The target is a ChsH2 rubredoxin-like zinc ribbon domain-containing protein, or one domain of it: MVSLPAYRCTGCGTVSQPRRARCRQCGRTDVEQVELRRGKLLTFTRVTATRPGYPSPMILCLAEFEYGVKLVAQVDDASPELEMEVRPKVLGARAERTDQPADVVLVRSPPAGDL

The starting design is a 64-residue minibinder: QNEFSKLATFPSPKSKKKFAKFFREEARERERDRERVIDRLAPFFGPGKEGRKLAQLFLDLVLQ

Predicted starting complex, target first:
Amino acid sequence: MVSLPAYRCTGCGTVSQPRRARCRQCGRTDVEQVELRRGKLLTFTRVTATRPGYPSPMILCLAEFEYGVKLVAQVDDASPELEMEVRPKVLGARAERTDQPADVVLVRSPPAGDL
Amino acid sequence: QNEFSKLATFPSPKSKKKFAKFFREEARERERDRERVIDRLAPFFGPGKEGRKLAQLFLDLVLQ
């Protein structure tokens, strides 16, 4: 299962992505890594003005993951829908990603209720 | 009409407002750090100065 790391303050439980030098709530620096596995697409945009050699158009979204974490990422789905479930997908052959959202794309998850 | 409409399109004005809210909160949370928001966006738009320029234009579009 691919996931994107996020960082929970061990003092107050505030979760951030990317990792911050200090917790925005309490100022402590100790964090534990948690995993973002499933998100909900809140909104998206279709970006058409890209550099030569860079894919165009690209779809960027704002998505909300576990712990209430919001982030911007690319979506690999030609017909994104508001509120659709998304999950991170590895770009290229690397199994482990940096904590940068630009290193993953989001894909539509299978419906949770498939029987 | 808006020259930025060629950069990106949104399915509705509400869609653009959701991005705007997020970026304003990111900038406020990091206290006056518009440049850090641009730095986070630039990798999506490509390497180098051109990627940063497109990211700046996108942020301006979203926030207008």

The site centres on target strands L42–V47, M58–L62 and K70–Q74, a largely nonpolar surface bordered by loops bearing R20, R24, T50, R51 and D103. The binder initially rests F19, F22, F44 and F45 on these strands. All structures and binding outcomes here come from computation, not measurement. Each trial is compared with the parent sequence, the best design up to that point.

## Trial 1: E26D, D33E, E50Y, L54Q

We try E26D, D33E, E50Y and L54Q together, and predicted binding rises. The pose shifts, and binder E33, one methylene longer than aspartate, gains a hydrogen bond to the backbone of target V72. Binder D26 keeps the salt bridge to target R20, while Y50 and Q54 make no steady contact. The new bond is a plausible cause, but this trial cannot apportion credit. All four replacements enter the parent sequence.

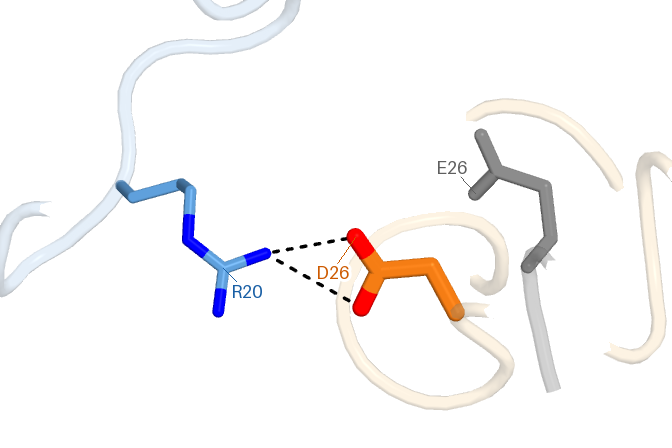
E26D beside target R20, with the old side chain gray, the new one orange and target residues blue. In every panel, a dashed line is a polar contact in that particular model; only those that persist from model to model count as bonds in the text.

## Trial 2: E33N

My read on E33N is a large loss in predicted affinity. The hydrogen bond from binder helix 3 to target V72 disappears, and the pose shifts. Asparagine, like the original aspartate, is probably too short to reach. E33 stays.

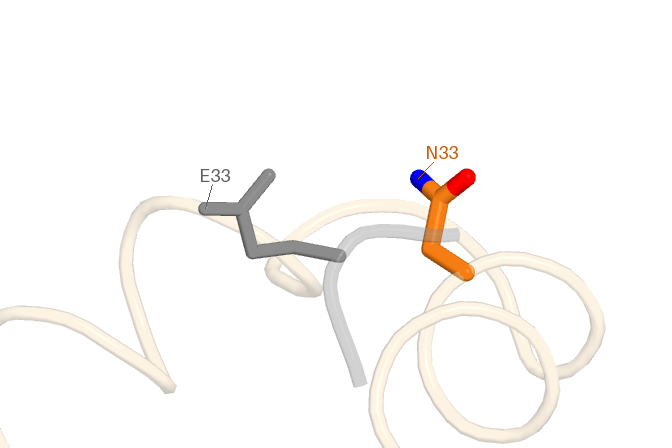
E33N, with the old binder laid onto the new pose and no target residue near enough to draw.

## Trial 3: F45A

Here F45A sharply lowers modelled binding. Binder position 45 keeps its backbone hydrogen bond to target T50, but alanine cannot reproduce the ring's packing against that residue. Nonpolar bulk seems to matter here, and F45 stays.

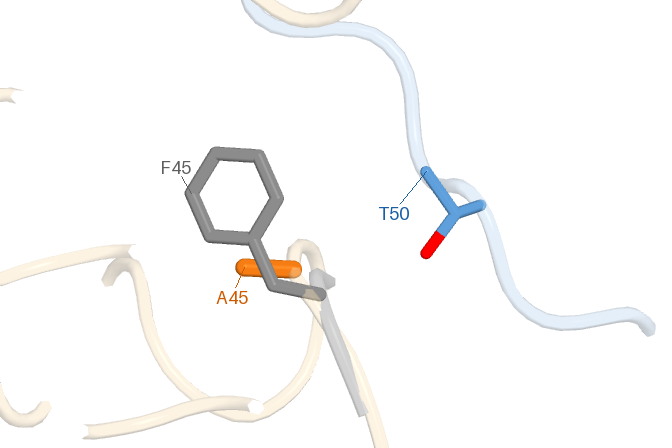
F45A near target T50, with the old binder laid onto the new pose.

## Trial 4: L7Q, D26S, V37L, F45Q

Swapping in L7Q, D26S, V37L and F45Q is expected to leave a much weaker binder. No reliable pose emerges, so only the old contacts can guide us. Binder L7 and F45 lie against target T50, V37 touches target V72, and D26 pairs with target R20. Turning packing residues polar probably hurts, though no single replacement can be blamed. None is kept.

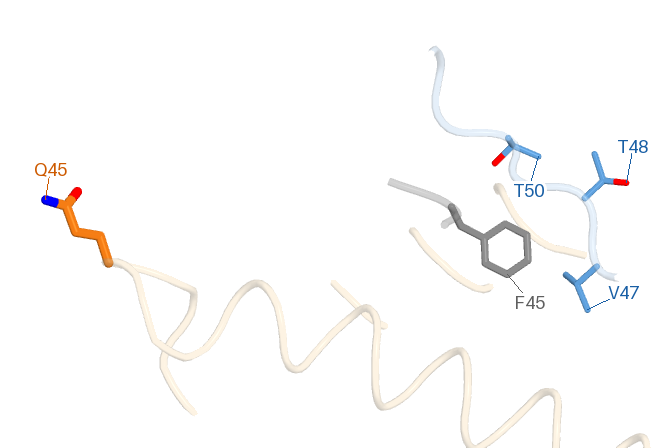
F45Q near target V47, T48 and T50, with the variant laid onto the earlier pose.

## Trial 5: D26E

With D26E, predicted binding appears unaffected. This binder loop residue trades its salt bridge with target R20 for one with target R24. Either acid seems to find an arginine, which suggests that E26D contributed little in trial 1. The parent sequence keeps D26.

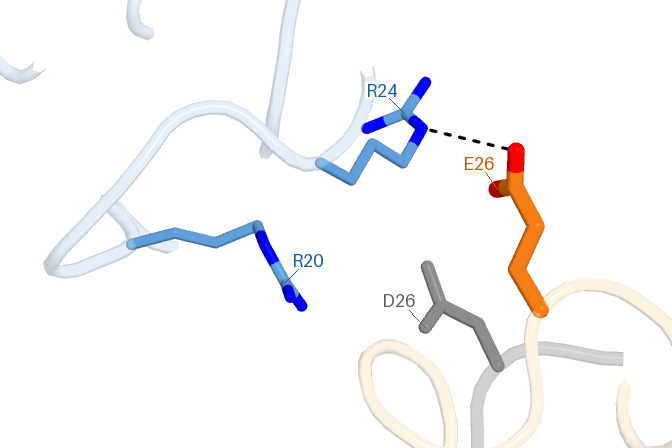
D26E beside target R20 and R24.

## Trial 6: F4Y

We try F4Y, and modelled binding rises. Neither ring makes steady target contact from binder helix 1. Elsewhere, binder F45 gains packing on target V47 while binder F19 loses it on target L62, but the contacts offer no direct explanation. Y4 joins the parent sequence.

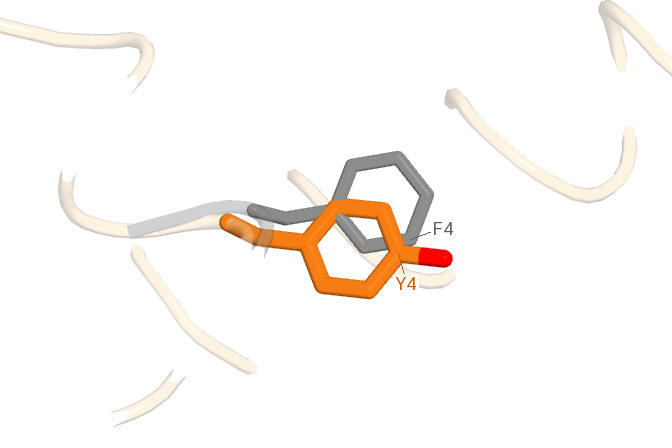
F4Y, with no target residue near enough to draw.

## Trial 7: E29D

I read E29D as a probable gain in predicted affinity. Binder E29 lies against target R24 and forms a salt bridge with it, whereas D29 pairs with target R20. The shorter side chain may place its charge better for that arginine. D29 is carried forward.

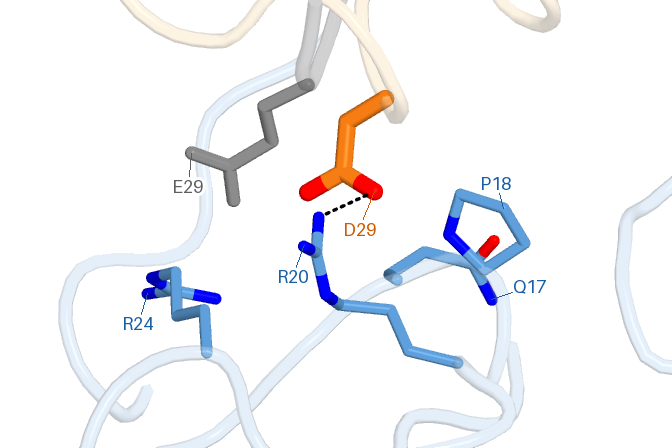
E29D among target Q17, P18, R20 and R24.

## Trial 8: R40K

Here R40K greatly lowers computed binding. In binder helix 3, R40 packs against target Q74, hydrogen-bonds to it and forms a salt bridge with target D103. Lysine holds none of these contacts, and the pose shifts. Positive charge alone is evidently insufficient, and the reach and multiple donors of the guanidinium group probably matter. R40 stays.

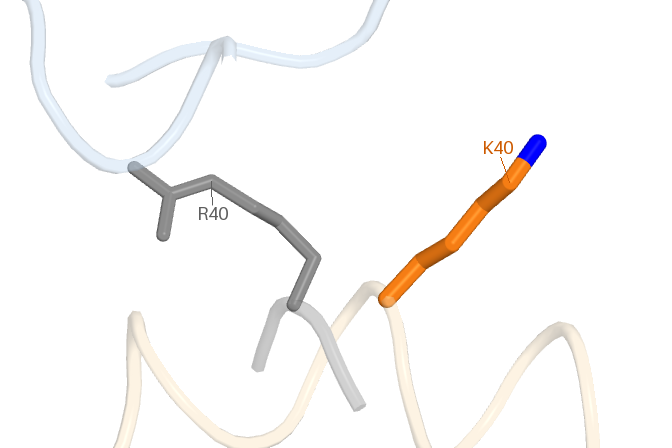
R40K, with the old binder laid onto the new pose and no target residue near enough to draw.

## Trial 9: P43Q

Swapping in P43Q should leave a far weaker binder, by prediction. Binder P43 rests on target Y54 and makes a backbone hydrogen bond to target R51. Glutamine merely grazes target A102 in a shifted pose. Proline likely supplies both a surface for the aromatic ring and a constrained backbone, and it stays.

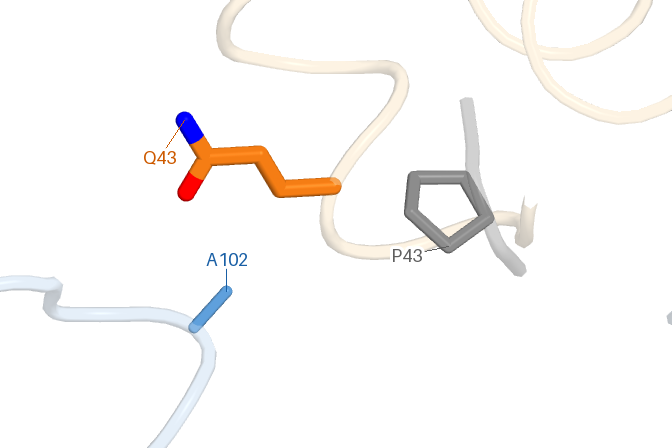
P43Q near target A102, with the old binder laid onto the new pose.

## Trial 10: R28E

In the presence of R28E, modelled binding appears greatly diminished. Binder R28 sits near target R20, so reversing its charge might be thought to relieve repulsion. Yet E28 finds no steady partner, and the pose shifts, taking binder L7 off target T50. The local contacts do not explain the loss. R28 stays.

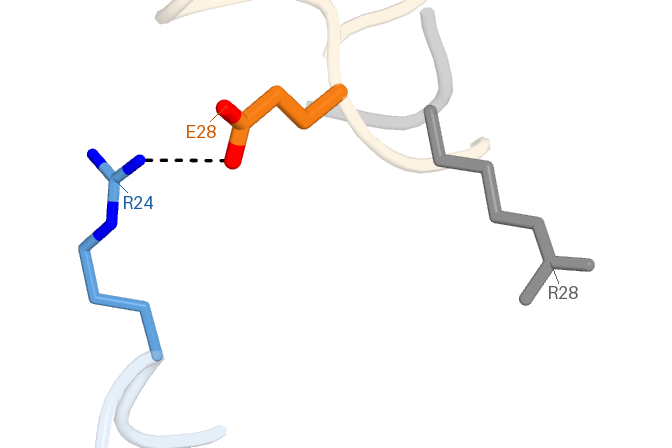
R28E near target R24, with the old binder laid onto the new pose.

## Trial 11: L7M, R36K, R40A, L63V

We try L7M, R36K, R40A and L63V, and predicted binding drops steeply. Binder M7 keeps the backbone pairing with target T48 but loses leucine's packing on T48 and T50. Binder K36 loses arginine's hold on target V72 and V104, A40 reaches neither target Q74 nor D103, and V63 makes no steady contact. Losing R40 fits trial 8, but the causes are mixed. None is kept.

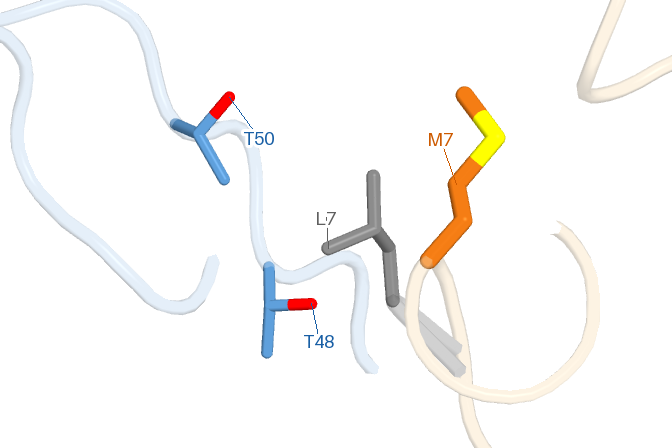
L7M beside target T48 and T50.

## Trial 12: L63V

My read on L63V alone is a large drop in computed affinity. Binder L63, near the C terminus, only brushes target T45 and L60, and valine has no steady contact. So light a touch hardly explains the result, although leucine may support neighbouring packing. L63 stays.

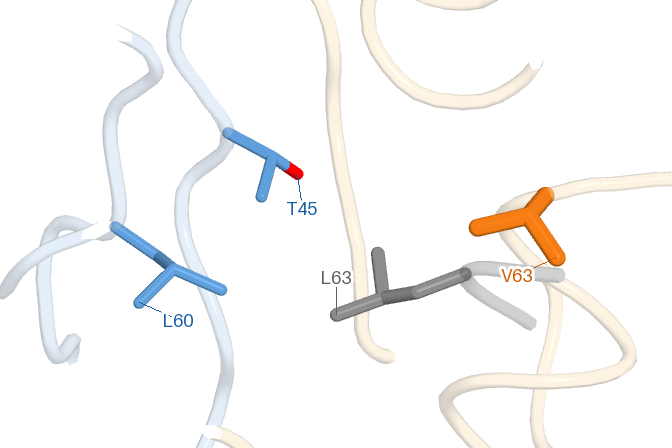
L63V near target T45 and L60.

## Trial 13: D26E, D29E, R40Q, G46R

Here D26E, D29E, R40Q and G46R together lower predicted binding severely, and the pose shifts. Binder position 26 now lacks steady contact with either acid, while E29 keeps the salt bridge to target R20. Binder R46 only skims the target's T50–P52 loop. Binder Q40 loses target Q74 and D103, making it a likely contributor, although the set also undoes trial 7. The parent sequence stands.

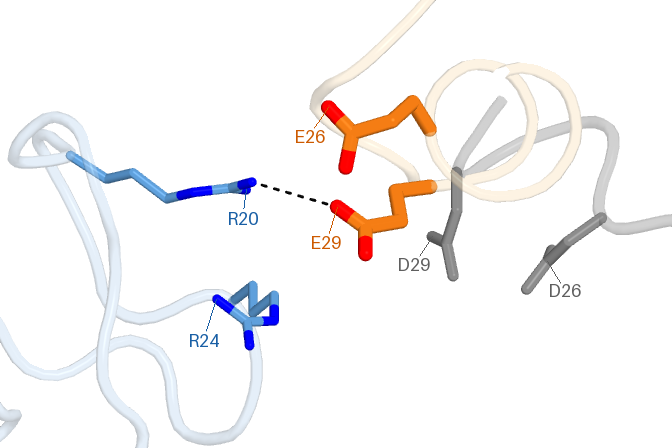
D29E and D26E near target R20 and R24, with the old binder laid onto the new pose.

## Trial 14: F19M, D29L, R36L, L63I

Swapping in F19M, D29L, R36L and L63I is predicted to leave a much weaker binder, in a shifted pose. In binder helix 2, M19 still covers target T43–T45 and C61 but misses L62 and V72, which the ring reaches. Binder L29 cannot form the salt bridge to target R20, L36 loses target V72 and V104, and I63 has no steady contact. Any of these could contribute, and none is kept.

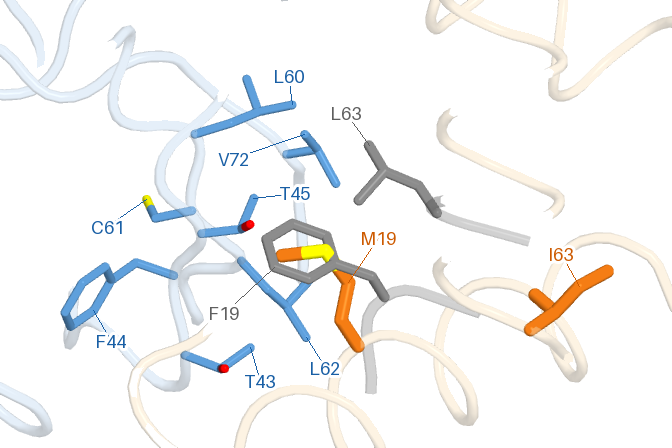
F19M and L63I by target T43, F44, T45, L60, C61, L62 and V72.

## Trial 15: F58M

With F58M, computed binding appears strongly diminished. From binder helix 4, F58 packs against target V47, which methionine hardly reaches as the pose shifts. A broad, rigid ring probably fills this space better than a flexible chain. F58 stays.

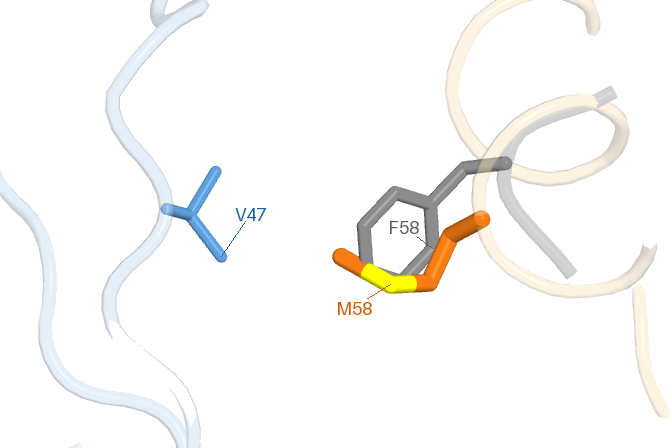
F58M near target V47, with the old binder laid onto the new pose.

## Trial 16: F10L, D26S, E33V, L63E

We try F10L, D26S, E33V and L63E, and modelled binding falls sharply, with no dependable pose. The set removes the binder ring lying on target T45 and the glutamate bonded to target V72. It also puts a charge at binder position 63, near target L60, and removes an acid at 26 that has no steady partner. Trials 2 and 12 point to positions 33 and 63, without settling the cause. None is kept.

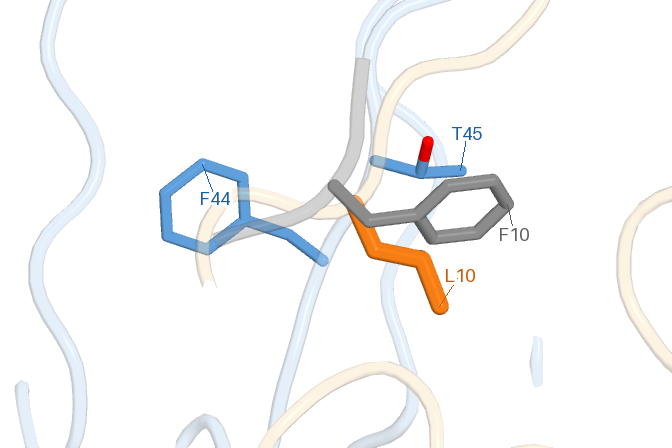
F10L near target F44 and T45.

## The final design

The best design is that of trial 7, carrying F4Y, E26D, E29D, D33E, E50Y and L54Q. It is predicted to bind far better than the starting design, with a confidently modelled interface.

Its sequence is: QNEYSKLATFPSPKSKKKFAKFFREDARDRERERERVIDRLAPFFGPGKYGRKQAQLFLDLVLQ

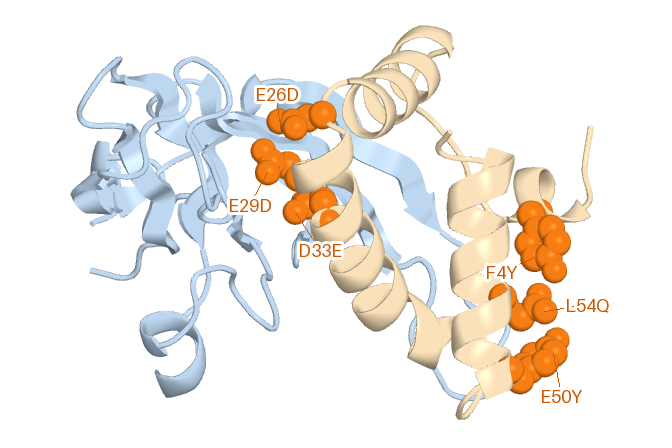
The final complex, with the target pale blue, the binder pale orange and side chains that differ from the start as orange spheres.

## What the target wants

The predictions favor large nonpolar side chains over the target's strands. Binder F19 and F22 cover the surface around target L62 and V72, and binder F44 lies on target Y54 and M58, though none of these is tested alone. Single replacements support rings at binder positions 45 and 58, against target V47, and proline at 43, against target Y54. Binder L7 and T9 add backbone pairing with target T48 and R46.

Around this core, the predictions favor polar side chains of the right length. These are glutamate at binder position 33 for the backbone of target V72, arginine at 40 for target Q74 and D103, and aspartate at 29 for target R20. Binder position 26 accepts either acid where tested alone. Binder Y4, R28 and L63 are also preferred, for reasons the contacts leave unclear.

The changes to avoid, on these predictions, are removing the packing rings, shortening E33 and replacing R40, even with lysine. Nor is a lightly contacting residue, or one near a like charge, necessarily safe to replace.